User: A tryptophan in a helix is the landmark of this site on a Panacea domain-containing protein from Pseudomonadota. How does a nanobody fit there?

The target is: MTPLKLQKMVFYADAWYMALNGDRELIPDQFEAWVHGPVVRELYNRFSDYKWRAIDEEIRCPELPGEVKKHLDEIYQVFGGYSAWELEQMTHQEKPWLMAREGVPDGATCQNVIDKKVTAAFYRAMAS

The starting nanobody is: EVQLVESGGGLVQAGGSLRLSCVASGINVEDHVLAWYRQPPGNERDWVATIYRAIKHSADSVKGRFTVSRDNAKNTLYLQMNSLEPEDTATYYCWDRENKIWGQGTLVTVSS

Here is the predicted structure of the unmutated complex.
């Protein structure tokens, strides 16, 4: 899994968690509306040295509540088969990223924070 | 034996609505990654929507207009199609990812 794909998978995991669990965040981190889709800056900094290569360091699976593990497994089943580029294109056509980019020229860098209330509402509407 | 049987296709005017059904046997629809695909005349099959448990995802071309759902008690997958356009004309198939099984398809024709 590349760093870009990891960022998108984490975004969808948090988005659907909030949509299905009364706006409760899966992670406390904020997503910024970067050119290539939603990004957690801390996560970017950790894995930036891989660039477009697959992350190959060994990472121990932490103990997670059973409902969180189930949720992550379901997210992986639905989204894990997409390429990083496909996931990027998906986020570019969805309100959370688009709204945070309002007024920003196409292709311009920005660090605008994606509003998690907008994110939760958008995916909740898809779930119904 | 795993079987998927689509129904509900037909002729509809642009702007109309249609609900497709896919009745499954040999699996529990809640436990499988299921999808709708469509094949426009003379073209390849295109992905439409996927459902697994509570998680849904649909193609950009149908987002906001089509909704995938299921009824576990009836072991049936649905595709609710609203605001239909002539470009939605296709044979619609349901698909079970785990078993790699297709249904027979149901034809949807949207007239202008």
């Amino acid at each position: 899994m590349t760093p870009l794909k990891l960022q998108k998978m984490v975004f969808y995991a948090d988005a659907w968690y909030m949509a299905l669990n009364g706006d409760r965040e899966l992670i406390p981190d904020q997503f910024e509306a970067w050119v290539h889709g939603p990004v957690v800056r801390e996560l970017y900094n950790r894995f930036s040295d891989y660039k477009w290569r697959a992350i190959d360091e060994e990472i121990r699976c932490p103990e997670l509540p059973g409902e969180v593990k189930k949720h992550l497994d379901e997210i992986y089943q639905v989204f894990g088969g997409y390429s990083a580029w496909e996931l990027e294109q998906m986020t570019h056509q969805e309100k959370p990223w688009l709204m945070a980019r309002e007024g920003v020229p196409d292709g311009a860098t920005c660090q605008n924070v994606i509003d998690k209330k907008v994110t939760a509402a958008f995916y909740r509407a898809m779930a119904s | 034996e795993v079987q998927l049987v689509e129904s509900g296709g037909g002729l509809v005017q642009a702007g109309g609505s249609l609900r497709l059904s896919c009745v499954a046997s040999g699996i529990n629809v809640e436990d499988h990654v299921l999808a709708w695909y469509r094949q426009p005349p003379g073209n390849e099959r295109d992905w439409v929507a996927t459902i697994y448990r509570a998680i849904k995802h649909s193609a950009d071309s149908v987002k906001g207009r089509f909704t995938v759902s299921r009824d576990n008690a009836k072991n049936t997958l649905y595709l609710q199609m609203n605001s239909l356009e002539p470009e939605d004309t296709a044979t619609y198939y349901c698909w079970d990812r785990e078993n790699k099984i297709w249904g027979q398809g149901t034809l949807v024709t949207v007239s202008s």

Model: Mostly through CDR2, which lies against target Trp16 and a largely hydrophobic surface including Leu20, Val78, Phe79 and Tyr82. Numbering is sequential along each chain, without an antibody scheme. All structures and effects here come from comparing computed models, not from measurement.

User: What does Ile55Trp do in the nanobody's CDR2?

Model: The predicted effect is strongly negative. Ile55 nestles among target Trp16, Ile75, Val78 and Phe79, whereas the mutant has no reliable placement. An indole ring is probably too large for this hydrophobic pocket.

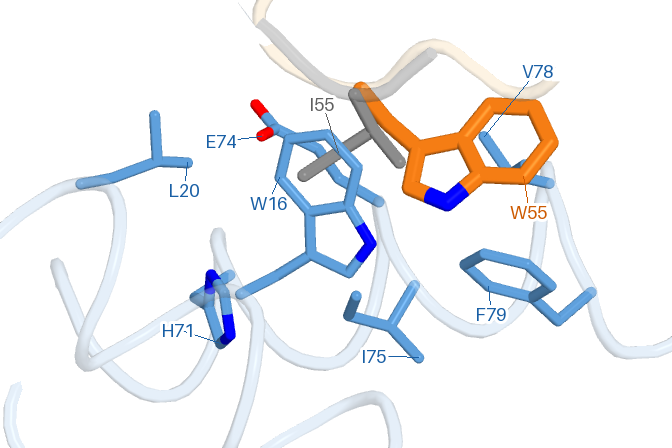
Ile55Trp overlaid on the earlier pose near Trp16, Ile75, Val78 and Phe79, with the old side chain gray, the new one orange and target residues blue. Each close-up shows one of several predicted models, with close polar atoms joined by dashes; the discussion ignores those that don't recur across predictions.

User: And Arg97Tyr, in CDR3?

Model: It scores far below the starting design. Arg97 hydrogen-bonds to the backbone of target Gln77, and with tyrosine the docking becomes uncertain. A rigid ring may be unable to match arginine's flexible reach.

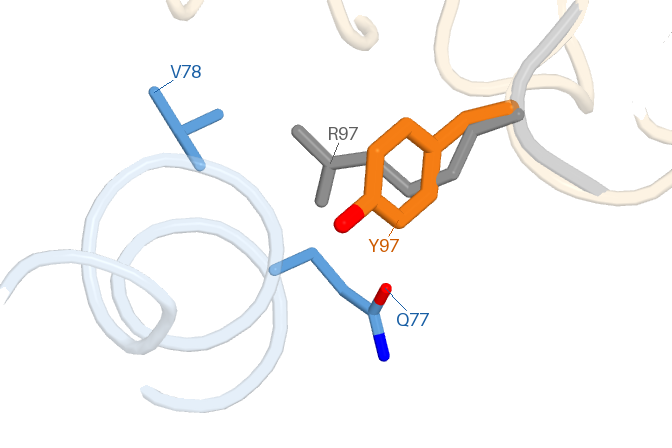
Arg97Tyr overlaid on the earlier pose, beside target Gln77 and Val78.

User: What about Ala54Val with Arg97Thr?

Model: The pair is predicted to be deleterious, and no dependable pose emerges. Branched valine could crowd target Leu20, which Ala54 touches, while threonine is probably too short to reach Gln77. Either edit could be responsible.

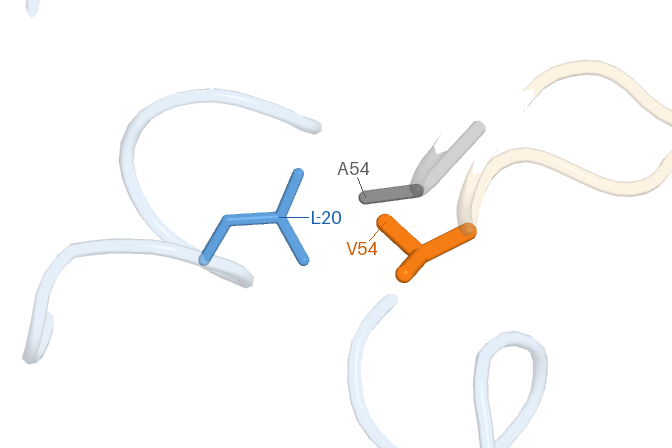
Ala54Val beside target Leu20.

User: How does Ala54Lys with His57Ile fare?

Model: The predicted effect is positive, making this mutant the current lead. Lys54 still rests on target Leu20, plausibly through its hydrocarbon stem. Ile57 gives up histidine's Met90 contact and hydrogen bond to Tyr82, but packs against Val78 as well as Phe79 and Tyr82. A nonpolar side chain seems to suit that patch, though the two edits share the credit.

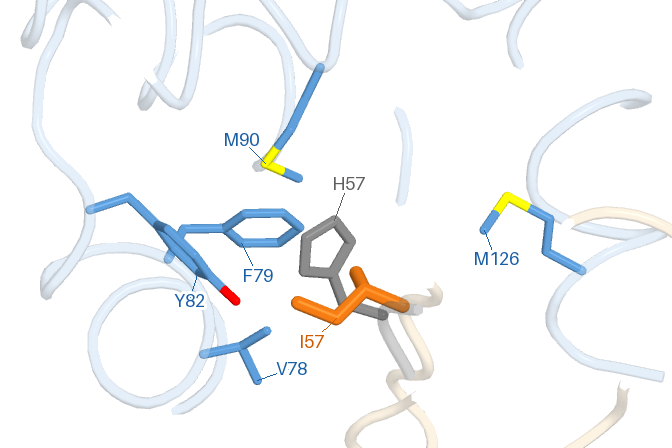
His57Ile with target Val78, Phe79, Tyr82 and Met90.

User: What happens with Arg53Asn?

Model: It scores below the current lead. Asparagine removes a positive charge near target Lys70 and hydrogen-bonds to Glu74. Elsewhere, nanobody Trp47 gains packing on target Tyr82 and Met90, and Lys56 bonds to the Met126 backbone. These apparent gains leave the result unexplained.

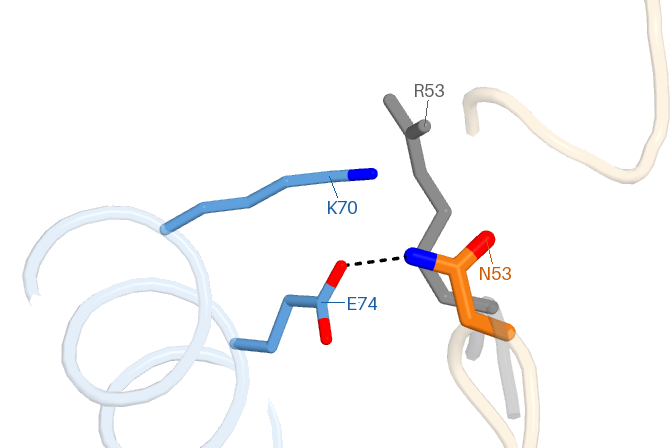
Arg53Asn near target Lys70 and Glu74.

User: And Lys54Tyr together with Ile57Gln?

Model: This is predicted to be strongly deleterious, with no trustworthy pose. A ring replaces the flexible chain on target Leu20, and a polar amide replaces the hydrocarbon on Val78, Phe79 and Tyr82. Both could fit poorly.

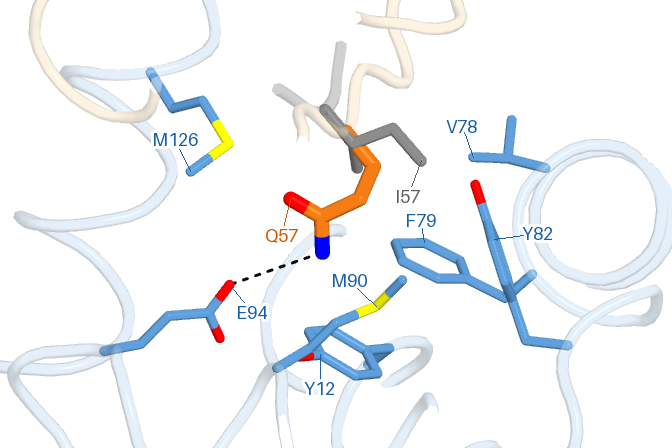
Ile57Gln with target Val78, Phe79 and Tyr82.

User: What does Tyr52Arg do?

Model: The mutant falls far below the current lead. Tyr52 lies against target Glu74, Gln77 and Val78, but with arginine the nanobody's position is unresolved. The ring's broad face apparently matters more than a possible charge pair with Glu74.

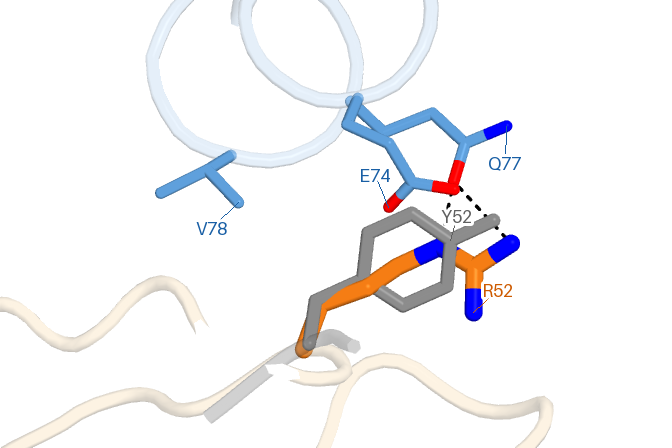
Tyr52Arg beside target Glu74, Gln77 and Val78.

User: How about Lys54Phe plus Ile57Trp?

Model: The predicted effect is negative and large, and the complex cannot be modelled with confidence. Both side chains are hydrophobic, so the trouble may be shape, either beside target Leu20 or against Val78, Phe79 and Tyr82.

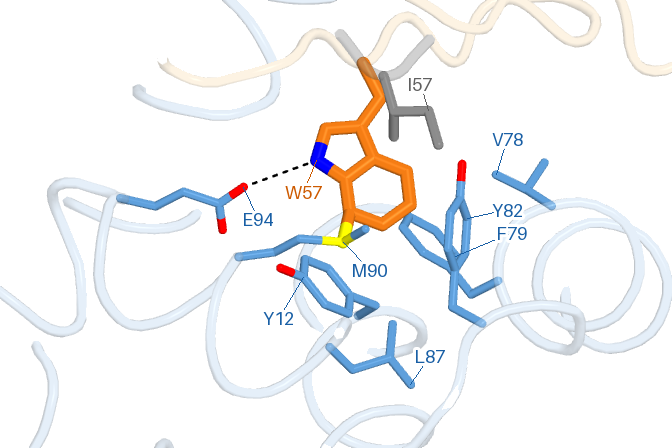
Ile57Trp among target Val78, Phe79, Tyr82 and Met90.

User: And Asn28Thr in CDR1 with Ile57His?

Model: Together they are predicted to be deleterious. Neither residue at nanobody position 28 consistently touches the target. His57 trades target Val78 for Met90, which is the likelier cause, although an indirect effect from CDR1 remains possible.

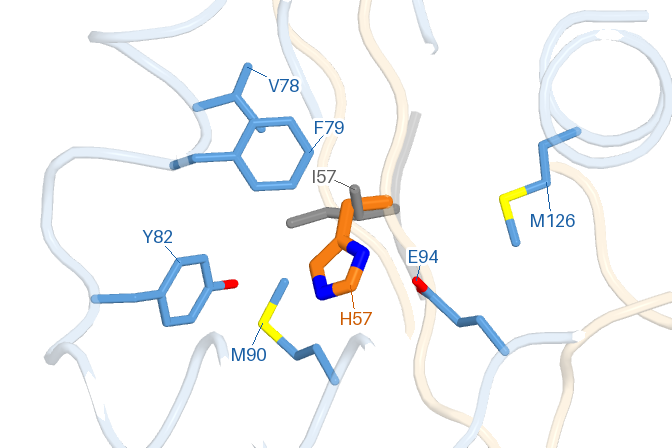
Ile57His near target Val78, Phe79, Tyr82 and Met90.

User: What about Lys54Tyr alone?

Model: It scores far below the current lead. Lysine's contact with target Leu20 gives way to uncertain docking, suggesting that a bulky ring fits badly here. This edit alone could account for the earlier result with Ile57Gln.

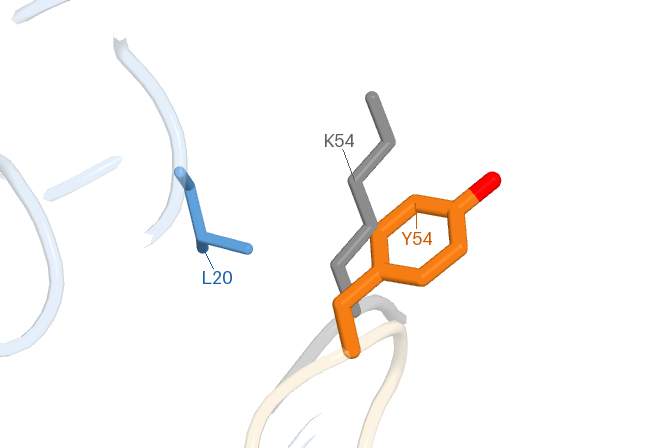
Lys54Tyr beside target Leu20.

User: What does Val33Leu do in CDR1?

Model: It is predicted to be beneficial and joins Lys54 and Ile57 in the current lead. Valine only grazes target Gln77, while the longer leucine also brushes Val78. It may fill a little space at the rim, though such light contact is a thin explanation.

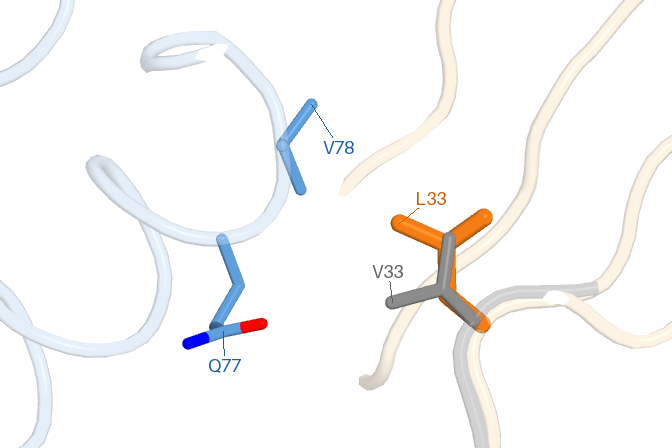
Val33Leu near target Gln77 and Val78.

User: And Lys54Ile with Lys56Phe?

Model: The predicted effect is sharply negative, with no credible placement. Lys54 leans on target Leu20, while Lys56 touches Ala127 and hydrogen-bonds to the Ser128 backbone. Phenylalanine's side chain cannot hydrogen-bond, and branched isoleucine may sit awkwardly, but their effects cannot be separated.

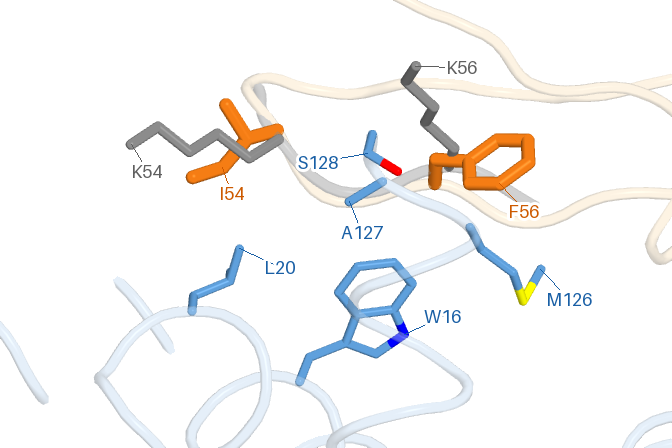
Lys54Ile and Lys56Phe with target Leu20, Ala127 and Ser128.

User: How does Lys54Ala with Ile57His compare?

Model: This return to the starting residues scores below the current lead. Ala54 still touches target Leu20, and His57 regains Met90 and the hydrogen bond to Tyr82 but loses Val78. That polar bond seems not to repay what the pair gives up.

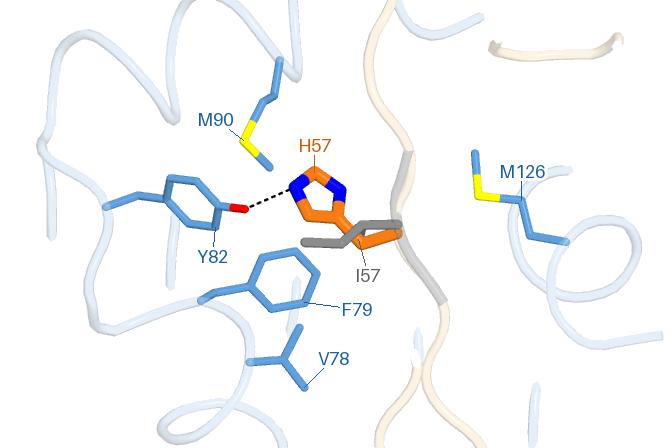
Ile57His with target Val78, Phe79, Tyr82 and Met90.

User: What about Leu33Tyr and Arg97Lys together?

Model: Their predicted effect is negative. Tyr33 presses on target Gln77 but no longer reaches Val78. Arg97 in the current lead hydrogen-bonds to both the backbone and side chain of Gln77, which Lys97 merely skims. Positive charge alone may not replace arginine's forked donor group, though Tyr33 could also contribute.

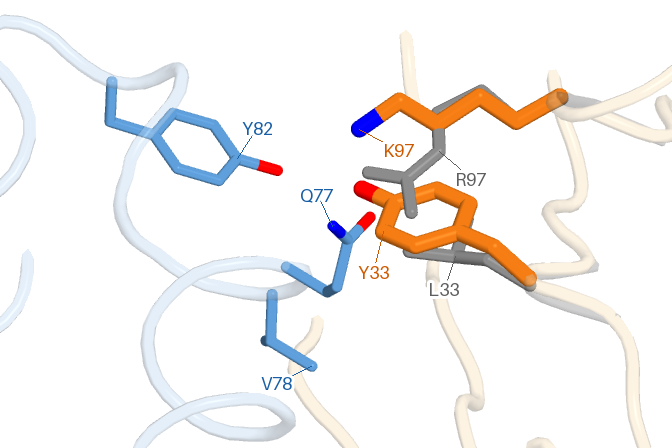
Leu33Tyr and Arg97Lys near target Gln77, Val78 and Tyr82.

User: And Ser58Tyr, in CDR2?

Model: This mutant scores above the current lead and takes its place. Serine makes no lasting contact, whereas tyrosine reaches target Met126. Aromatic rings pack well against methionine, so the gain plausibly comes from extending the interface.

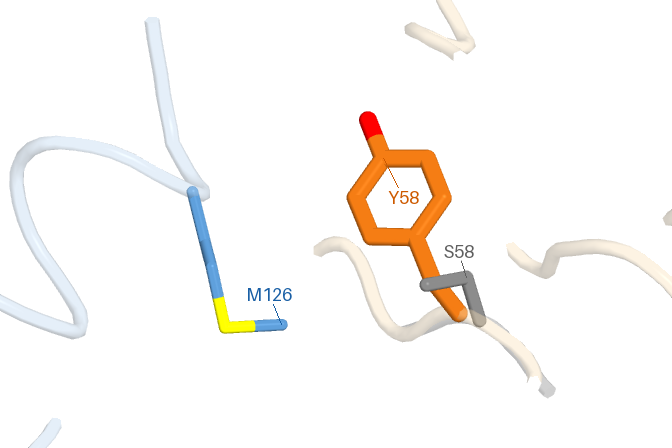
Ser58Tyr beside target Met126.

User: What does Leu33Trp do?

Model: It is predicted to be highly deleterious. Leucine's light touch on target Gln77 and Val78 is replaced by an ill-defined pose. The space that accepts leucine probably cannot hold an indole.

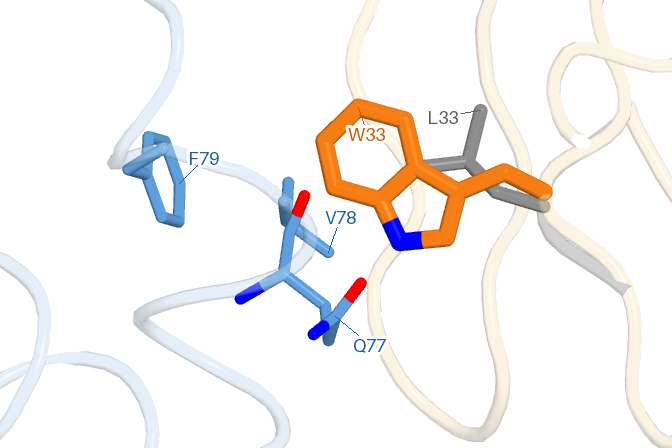
Leu33Trp overlaid on the earlier pose, near target Gln77, Val78 and Phe79.

User: How about Arg53Tyr with Lys56Arg?

Model: The pair scores far below the current lead, and its docking is unreliable. Tyrosine removes the positive charge beside target Glu74, while arginine's wider tip may disturb the hydrogen bond to the Ala127 backbone. Neither edit is isolated.

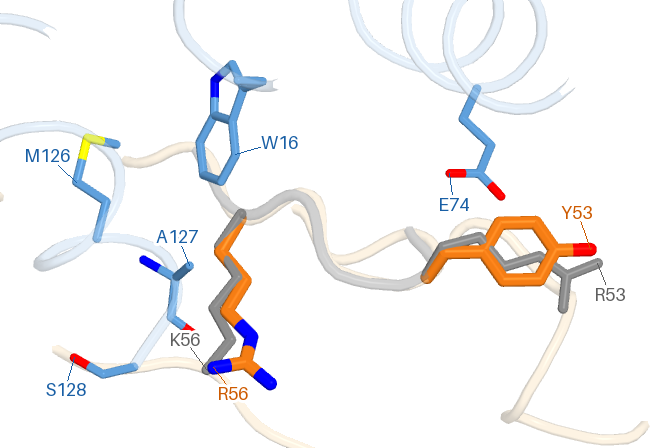
Arg53Tyr and Lys56Arg overlaid on the earlier pose, with target Glu74, Ala127 and Ser128.

User: And Thr50Phe?

Model: The predicted effect is strongly negative. Thr50 in CDR2 has no persistent target contact, and phenylalanine gains one with Tyr82. However, nanobody Ile55 loses target Phe79, and Arg53 ends up near the like charge of target Lys70. The ring seems to shift the loop, gaining a contact at the pocket's expense.

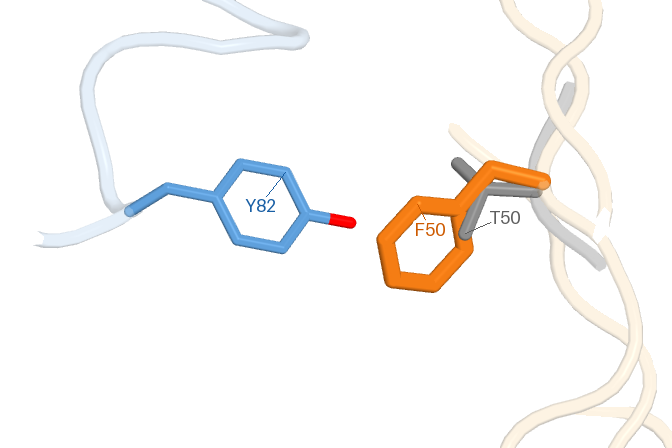
Thr50Phe beside target Tyr82.

User: What happens with Leu33Val plus Lys54Ala?

Model: These reversions are predicted to be deleterious. Val33 loses target Val78, while Ala54 keeps Leu20. Nanobody Arg97 also drops its bond to the Gln77 side chain, and Arg53 sits close to target Lys70. The longer residues may help seat the nanobody, though their shares are unclear.

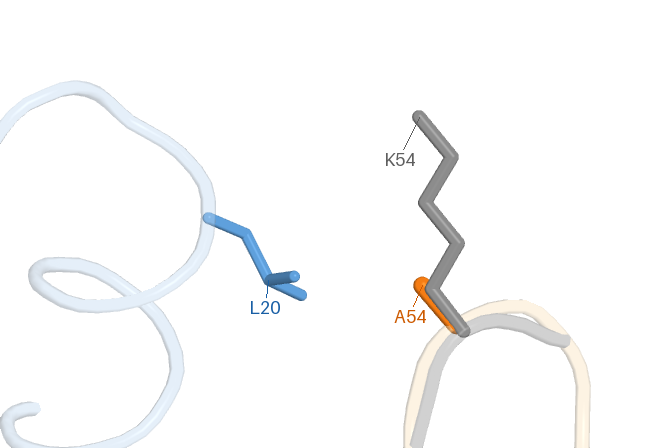
Lys54Ala beside target Leu20.

User: Which design is best overall?

Model: The one carrying Val33Leu, Ala54Lys, His57Ile and Ser58Tyr. It scores far above the start, with a confidently predicted interface.

Its sequence is: EVQLVESGGGLVQAGGSLRLSCVASGINVEDHLLAWYRQPPGNERDWVATIYRKIKIYADSVKGRFTVSRDNAKNTLYLQMNSLEPEDTATYYCWDRENKIWGQGTLVTVSS

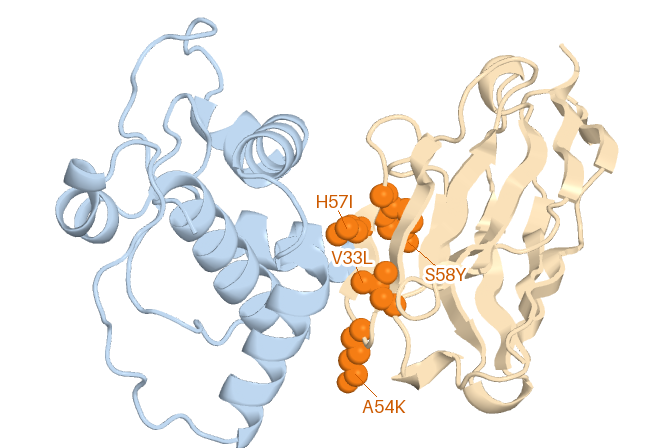
The whole final complex, with the target pale blue, the nanobody pale orange and side chains that differ from the start as orange spheres.

User: So what does this target want from a binder?

Model: The predictions favor compact hydrophobic side chains at the center: Ile55 against target Trp16, Ile75, Val78 and Phe79, and Ile57 against Val78, Phe79, Tyr82 and Met90. Aromatic rings suit position 52, over target Glu74, Gln77 and Val78, and position 58, against Met126. Leucine fits the rim at 33, and flexible lysine fits beside target Leu20 at 54.

Around that core, they favor keeping long polar side chains: Arg53 on target Glu74, Lys56 bonded to the backbone near Ala127, and Arg97 bonded to Gln77. Framework Asp60 meets target Gln93 and Lys63 forms a salt bridge with Glu94, though neither is tested by an edit.

They argue against large rings at nanobody positions 33, 50, 54 and 55, and against replacing Tyr52 or Arg97. An added contact appears to help only when it leaves the central packing intact.